Researcher: The target is a DUF1364 domain-containing protein, with the sequence: MSKLRQSAKGMPCTLQLECCNHNCETTVLAHIRLGFNAGFGQKPPDHHALFACSDCHDAIDGRTKDYWDYKDLLRGHLRTMDVWVKQGLIKF

The starting minibinder is: PDVGQTLVFAAPGDESTRRQGREAALRAVREQGPAFAERRVPAFDHLTVREFLRALEEVTENPAGRENVREILAAL

Computed backbone of the complex, before any changes:
Amino acid sequence: MSKLRQSAKGMPCTLQLECCNHNCETTVLAHIRLGFNAGFGQKPPDHHALFACSDCHDAIDGRTKDYWDYKDLLRGHLRTMDVWVKQGLIKF
Amino acid sequence: PDVGQTLVFAAPGDESTRRQGREAALRAVREQGPAFAERRVPAFDHLTVREFLRALEEVTENPAGRENVREILAAL
Repeated sequence: MSKLRQSAKGMPCTLQLECCNHNCETTVLAHIRLGFNAGFGQKPPDHHALFACSDCHDAIDGRTKDYWDYKDLLRGHLRTMDVWVKQGLIKF
Repeated sequence: PDVGQTLVFAAPGDESTRRQGREAALRAVREQGPAFAERRVPAFDHLTVREFLRALEEVTENPAGRENVREILAAL
């Protein structure tokens, strides 16, 4: 398990869409999939990701019809990067 | 350039990191010229750099980070 995946455990969801369950126990590292326009099988790198509760994760993976937009993903990613920088898990 | 490099100037981390990212982004704008604005952003490849920076300005919560984005946009 990568340190980035482990960093999501217990963290507040960074998306907080209307469907958010606000349950930190369900939070996982959810990968951002917009960059795979060519249709593909391979997961994005763990740093192309964000912390999402189970319900927001289902929404952004297209498993539900809850609304979201690419700007929600970008906002969630920025919030997640802030956590990683503050924890020393990534450097620029 | 990966997502991390693209976002460092807007990231809510520390001021030193944002400043380094801002300097790197402004350098890229100067060196690559108009072609840089039209490049695709890897994790958000439906967006050009210009479109991505406009979205970033909208969603960046940190005021200093948002101002960095505005400055980079103005330099394009």

Modeller: All structures and binding effects here come from computation rather than measurement.

Researcher: Should the binder edit Phe52 to Asp be avoided?

Modeller: Yes, predicted binding drops sharply. Phe52, in the binder's fourth helix, rests against the target's Leu74, and with Asp the complex cannot be modelled reliably. A short, charged side chain is probably a poor partner for leucine. The starting design remains the template, our best design so far.

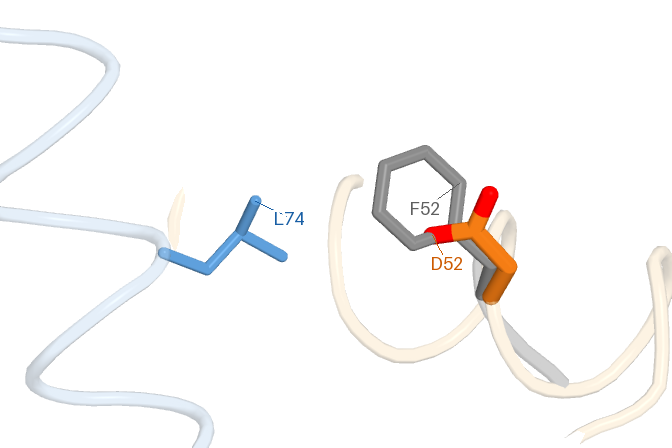
Phe52 to Asp, overlaid on the earlier pose near Leu74, with the old side chain gray, the new one orange and target residues blue. Dashes in these pictures mark polar contacts in a single prediction; only those that persist from model to model count as bonds in the text.

Researcher: Would the Val59 to Leu variant bind more weakly than the template, or more strongly?

Modeller: Much more weakly, the predictions say. Val59, further along that helix, sits against the target's Lys71, Leu74 and Arg75. Leu is also hydrophobic, yet gives no dependable binding arrangement, so the space may be too tight for a longer side chain.

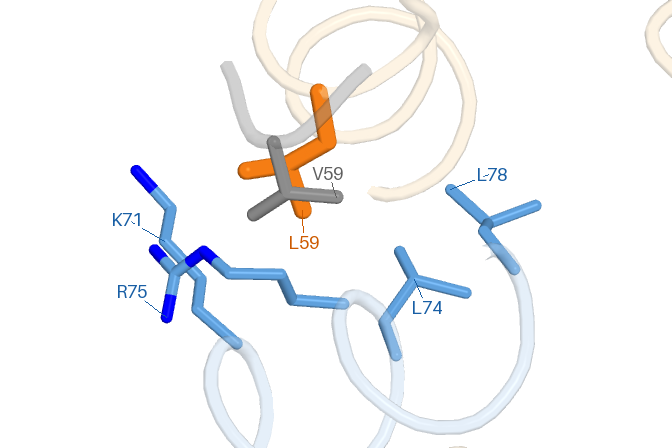
Val59 to Leu, with the target's Lys71, Leu74, Arg75 and Leu78.

Researcher: Will Val8 to Pro, together with Pro42 to Asn, let the binder engage the target more strongly?

Modeller: No, far less strongly in the model, and its placement becomes uncertain. In the template, Val8 in the first helix touches the target's Phe92, while Pro42, in a loop, has no lasting contact. Proline could disrupt the helix, but the edits' effects cannot be separated.

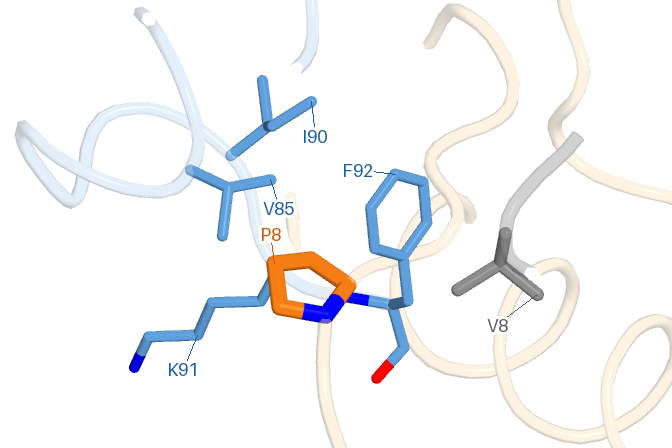
Val8 to Pro, overlaid on the earlier pose near the target's Val85, Ile90, Lys91 and Phe92.

Researcher: Does Glu58 to Gln improve complementarity at the interface?

Modeller: No, computed binding worsens greatly, with no trustworthy fit. Glu58, in the fourth helix, lies against the target's Lys71 and forms a salt bridge with it. Gln has nearly the same shape but is neutral, which suggests that the charge matters.

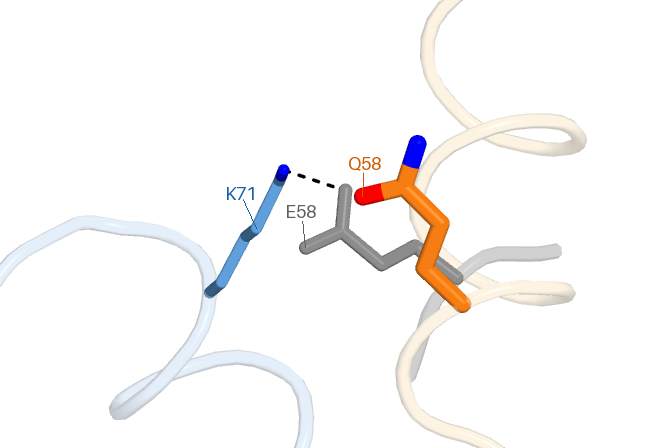
Glu58 to Gln, beside the target's Lys71.

Researcher: How does the Pro12 to His variant compare with the template in affinity?

Modeller: It is predicted to outperform it by a wide margin, and becomes the template. Pro12, in the loop after the first helix, touches the target's Asp82; His reaches Leu78 as well.

The binder also shifts. Its Asp2 gains a hydrogen bond to the target's His48, and its Pro1 and Thr6 meet Phe92. Meanwhile its Leu7 leaves the target's Leu78 and Met81, and its Val8 leaves Phe92. The gain may reflect both covering Leu78 and resettling once the rigid proline is gone.

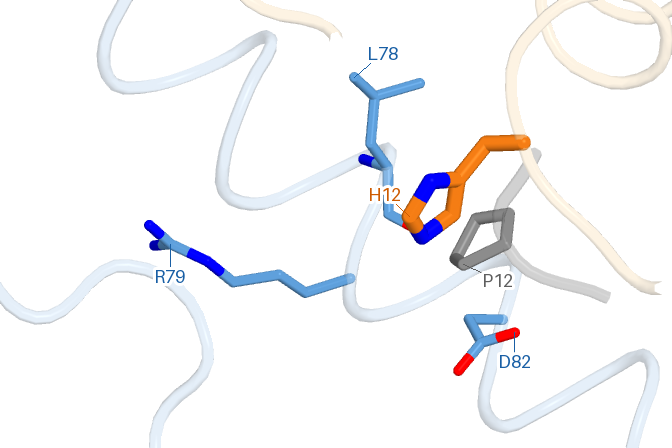
Pro12 to His, with the target's Leu78, Arg79 and Asp82.

Researcher: Does Thr6 to Arg make this a weaker binder?

Modeller: Yes, it is expected to be weaker. Either side chain reaches the target's Phe92 from the first helix, but with Arg the binder's Pro1 loses its contact with that ring. The long, charged side chain may unsettle this end of the binder.

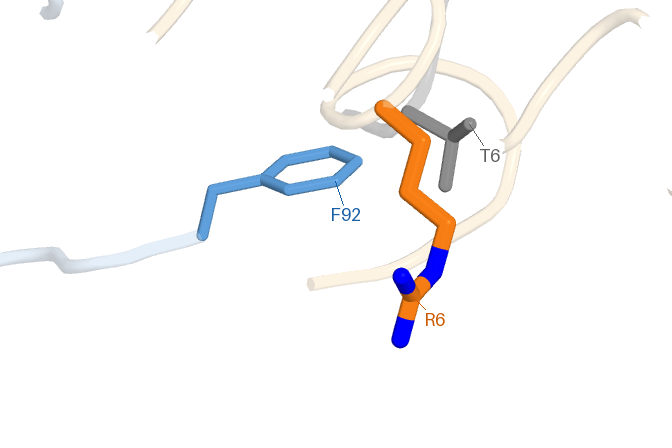
Thr6 to Arg, beside the target's Phe92.

Researcher: Should Gln20 to Arg be avoided?

Modeller: Not necessarily; it is predicted to be neutral, so the template keeps Gln. Both lean against the target's Phe92 from the second helix, and Arg adds a hydrogen bond to its backbone. The binder's Phe44 and Val59 gain contacts with the target's His77 and Lys71 respectively, but its Ala24 loses Phe92. These changes may roughly cancel.

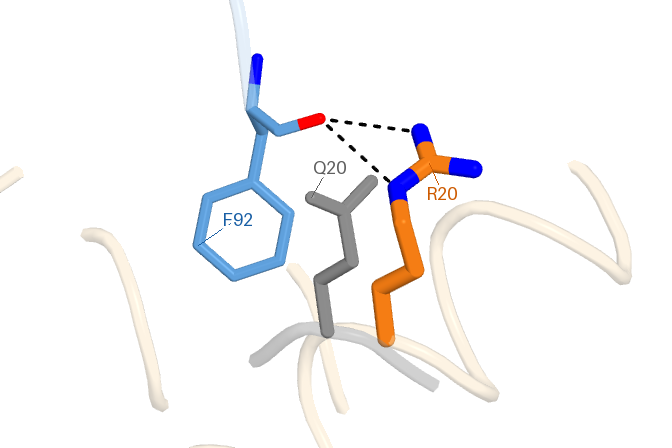
Gln20 to Arg, beside the target's Phe92.

Researcher: Would Phe44 to Met weaken binding or strengthen it?

Modeller: Weaken it greatly, according to the model. Phe44 extends from a binder loop into a hydrophobic patch formed by the target's Ile32, Leu34, Leu73 and Leu74. Met retains only Leu73 and Leu74, and the binder's Ala55 loses the target's Tyr70. A thin, flexible chain apparently cannot cover what the broad ring does.

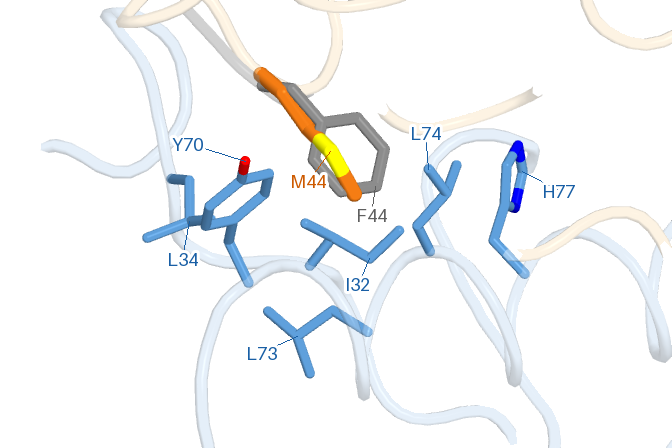
Phe44 to Met, among the target's Ile32, Leu34, Tyr70, Leu73, Leu74 and His77.

Researcher: Will Leu47 to Ala with Phe52 to Val give a stronger grip?

Modeller: No, the predicted grip is far weaker. Ala47, in a loop, still meets the target's Tyr70 as Leu did, but Val52 only grazes Tyr70 and Leu74, the residue Phe sat against. The binder's His12 and Ala55 gain the target's Met81 and Lys71, while contacts with its Ile90 and Phe92 are lost. Both edits remove hydrophobic bulk, a plausible cause, though neither can be singled out.

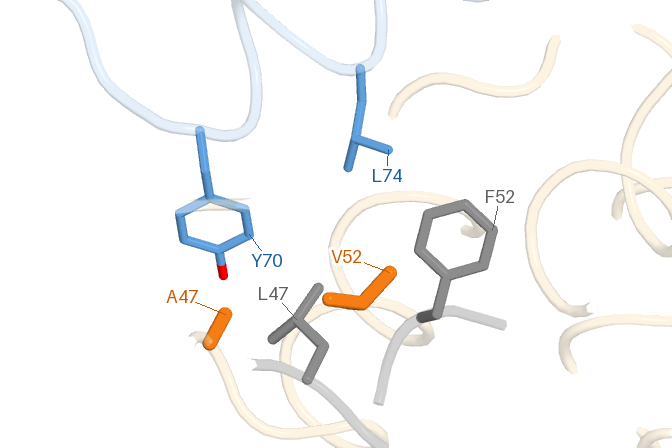
Leu47 to Ala and Phe52 to Val, with the target's Tyr70 and Leu74.

Researcher: Do Phe44 to Ile, Leu47 to Val and Leu56 to Pro together improve the fit?

Modeller: No, modelled binding worsens severely, and no convincing complex emerges. In the template, Phe44 covers the target's hydrophobic patch, Leu47 meets its Tyr70, and Leu56 lies against its Leu74 and Leu78. Smaller side chains could leave gaps, and proline could distort the fourth helix; their shares of the loss are unknown.

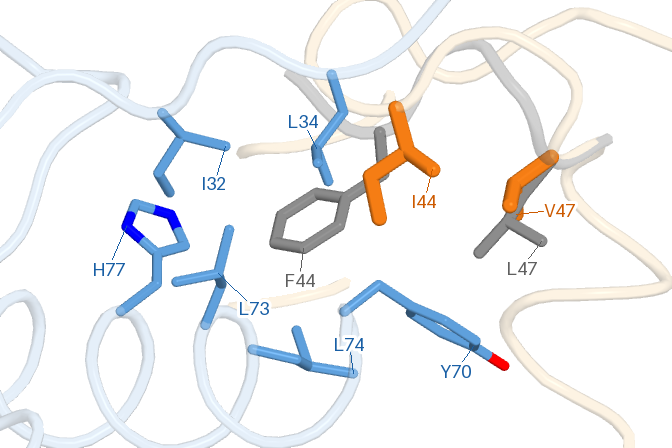
Phe44 to Ile and Leu47 to Val, overlaid on the earlier pose near the target's Ile32, Leu34, Tyr70, Leu73, Leu74 and His77.

Researcher: How does the variant with Asp2 to Glu and Asp45 to Glu compare in affinity?

Modeller: It surpasses the template in the predictions, and both edits are carried forward. Near the binder's N-terminus, Asp2 hydrogen-bonds to the target's His48; the longer Glu lies against both His47 and His48 and hydrogen-bonds to each. Loop position 45 only skims the target around Gly35, before and after.

The binder's Phe44 and Val59 also gain the target's His77 and Lys71, while its Pro1 and Phe9 lose Phe92 and Ile90. The reach of Glu2 is an appealing explanation, but no variant isolates it.

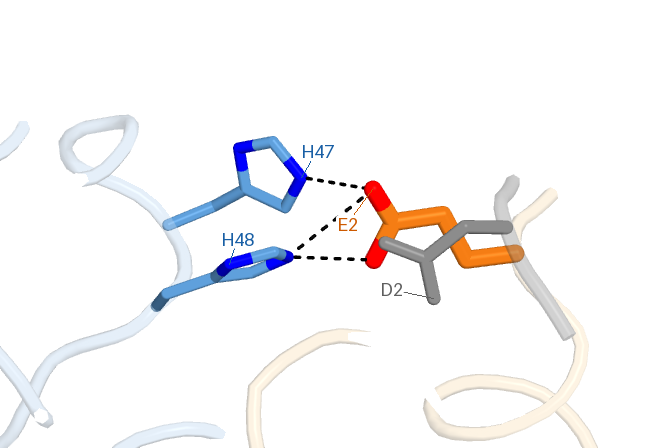
Asp2 to Glu, with the target's His47 and His48.

Researcher: Is the binder weaker with Glu58 to Val?

Modeller: Yes, computed binding is much weaker. Val still touches the target's Lys71 but cannot form the salt bridge. The binder's Pro1 regains the target's Phe92, and its Glu2 fits less closely against His47. Taken with the Gln variant, this points to a need for negative charge at position 58.

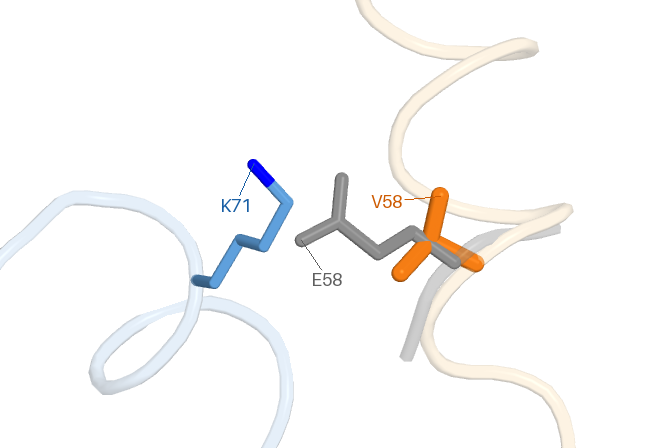
Glu58 to Val, beside the target's Lys71.

Researcher: Should the combination of Thr6 to Ile, Phe9 to Leu and His12 to Thr be avoided?

Modeller: No, it boosts predicted binding and becomes the template. In the first helix, Ile6 brushes the target's Phe92, where Thr by now has no stable contact. Leu9 keeps the target's Met81 and Phe92 but gives up Val85. Thr12 keeps the target's Leu78, adds a hydrogen bond to its backbone, and trades Asp82 for Met81.

Nearby, the binder's Val8 gains the target's His77, its Thr17 gains Val85, and its Gly13 backbone hydrogen-bonds to Asp82. Its Glu2, Gln5 and Phe44 lose some contact with the target's His47, Met81 and His77 respectively. Smaller residues at 9 and 12 may let this region settle closer, but the credit belongs to the set.

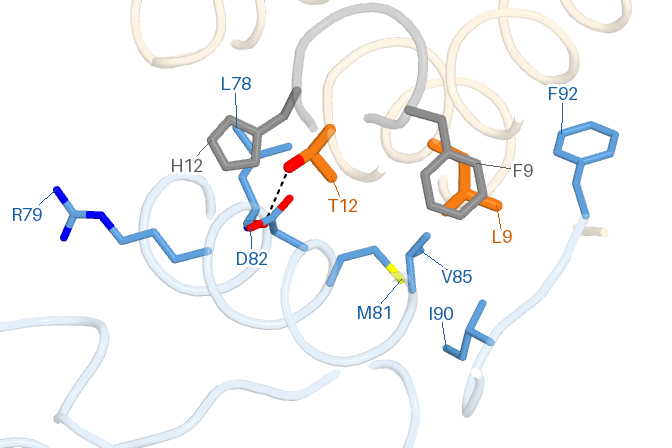
Phe9 to Leu and His12 to Thr, with the target's Leu78, Arg79, Met81, Asp82, Val85, Ile90 and Phe92.

Researcher: On this template, would Phe44 to Met bind more weakly or more strongly?

Modeller: Far more weakly, by prediction. This time Met holds the target's Leu34 and Leu74 but misses Ile32 and Leu73. The binder's Glu2 also loses its hydrogen bond to the target's His47, and both Glu2 and Ala43 lose close contact with His48. Again, Met seems unable to span the patch.

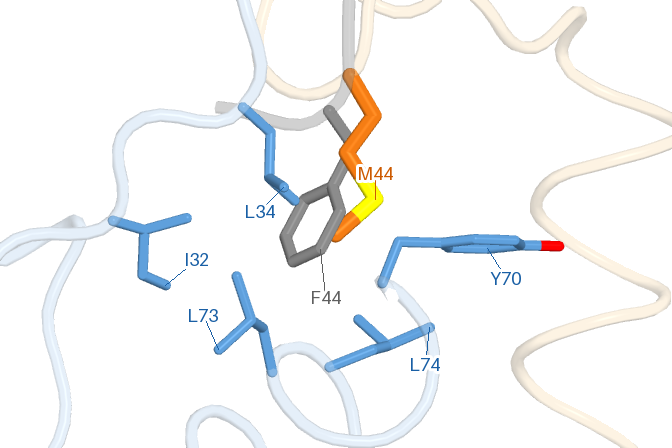
Phe44 to Met, among the target's Ile32, Leu34, Tyr70, Leu73 and Leu74.

Researcher: Will Thr12 to Val let the binder engage more strongly?

Modeller: No, about as strongly in the model, so Thr stays. Val has a similar shape but no hydroxyl. It keeps the target's Leu78 and Met81 and adds Asp82, while the hydrogen bond to Leu78 disappears and the binder's Val8 leaves the target's His77. Filling this spot seems to matter more than that bond.

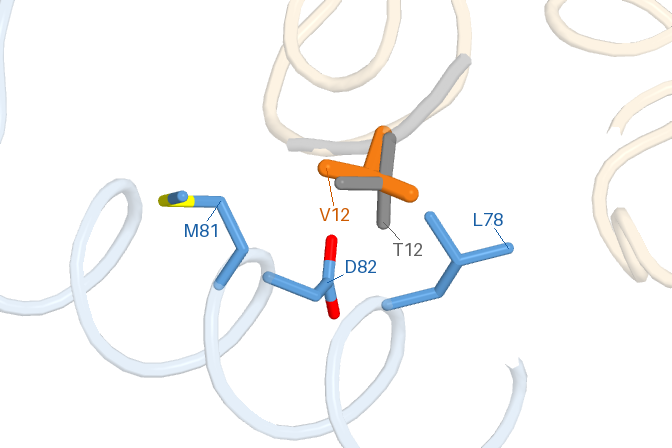
Thr12 to Val, with the target's Leu78, Met81 and Asp82.

Researcher: Do Glu2 to Arg, Gly13 to Asp and Phe44 to Ile improve complementarity?

Modeller: No, expected binding falls steeply. Arg2 loses the hold Glu had on the target's His47 and His48, while Asp13 preserves the backbone hydrogen bond to its Asp82. Ile44 touches the target's Leu34 and Tyr70 but abandons Ile32, Leu73 and Leu74.

Contacts elsewhere grow at the target's Tyr70, Val85 and Phe92 and thin out at Leu78 and Met81. The losses at binder positions 2 and 44 could each contribute, as could placing Asp13 near another acid.

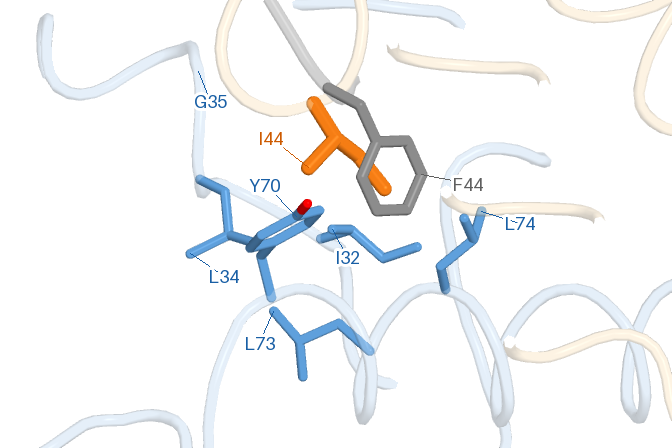
Phe44 to Ile, among the target's Ile32, Leu34, Gly35, Tyr70, Leu73 and Leu74.

Researcher: How does Gln20 to Leu with Phe52 to Asp compare with the template?

Modeller: It falls far short in predicted affinity. Leu20 hardly reaches the target's Phe92, and Asp52 hardly reaches its Leu74, where the original residues sat firmly. The binder's Asp14 gains the target's Val85, but its Glu2 loosens from the histidines and its Leu9 leaves Met81. Asp52 alone was very damaging in the starting design, making it the likelier cause.

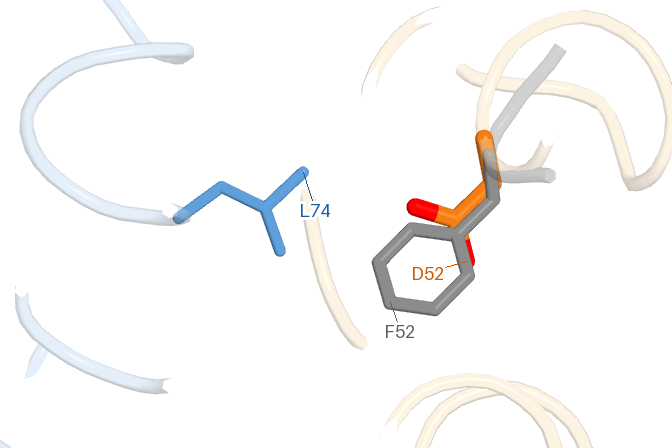
Phe52 to Asp, beside the target's Leu74.

Researcher: Which design is best overall?

Modeller: The template carrying Glu2, Ile6, Leu9, Thr12 and Glu45. It is predicted to bind far better than the starting design, with a confidently modelled interface. Its sequence is: PEVGQILVLAATGDESTRRQGREAALRAVREQGPAFAERRVPAFEHLTVREFLRALEEVTENPAGRENVREILAAL

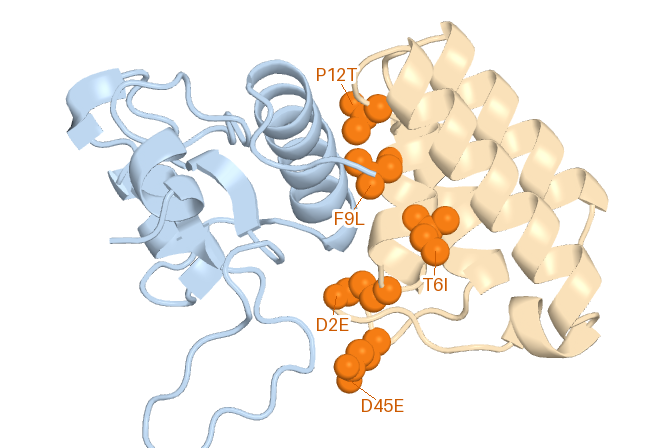
The final complex, with the target pale blue, the binder pale orange and side chains that differ from the start as orange spheres.

Researcher: What does this target want from a binder?

Modeller: The predictions favor a well-fitted hydrophobic center. The binder's Phe44 spans the target's Ile32, Leu34, Leu73 and Leu74, with its Phe52, Leu56 and compact Val59 gathered around Leu74 and its Leu47 against Tyr70. Further along, they favor the binder's Val8, Leu9 and a small residue at 12, Thr or Val, covering the target's Leu78 and Met81 between them. Gln or Arg at binder position 20 suits the target's Phe92.

At the edges they favor acidic side chains, especially Glu58 opposite the target's Lys71. Glu2 reaches the target's His47 and His48, and Glu61 pairs with its Arg79, though neither is tested alone.

They disfavor replacing the ring at binder position 44, putting Asp at 52, enlarging Val59 to Leu, neutralizing Glu58, placing Arg at 6 and keeping Pro at 12. Prolines within the helices also look risky, although they appear only alongside other edits.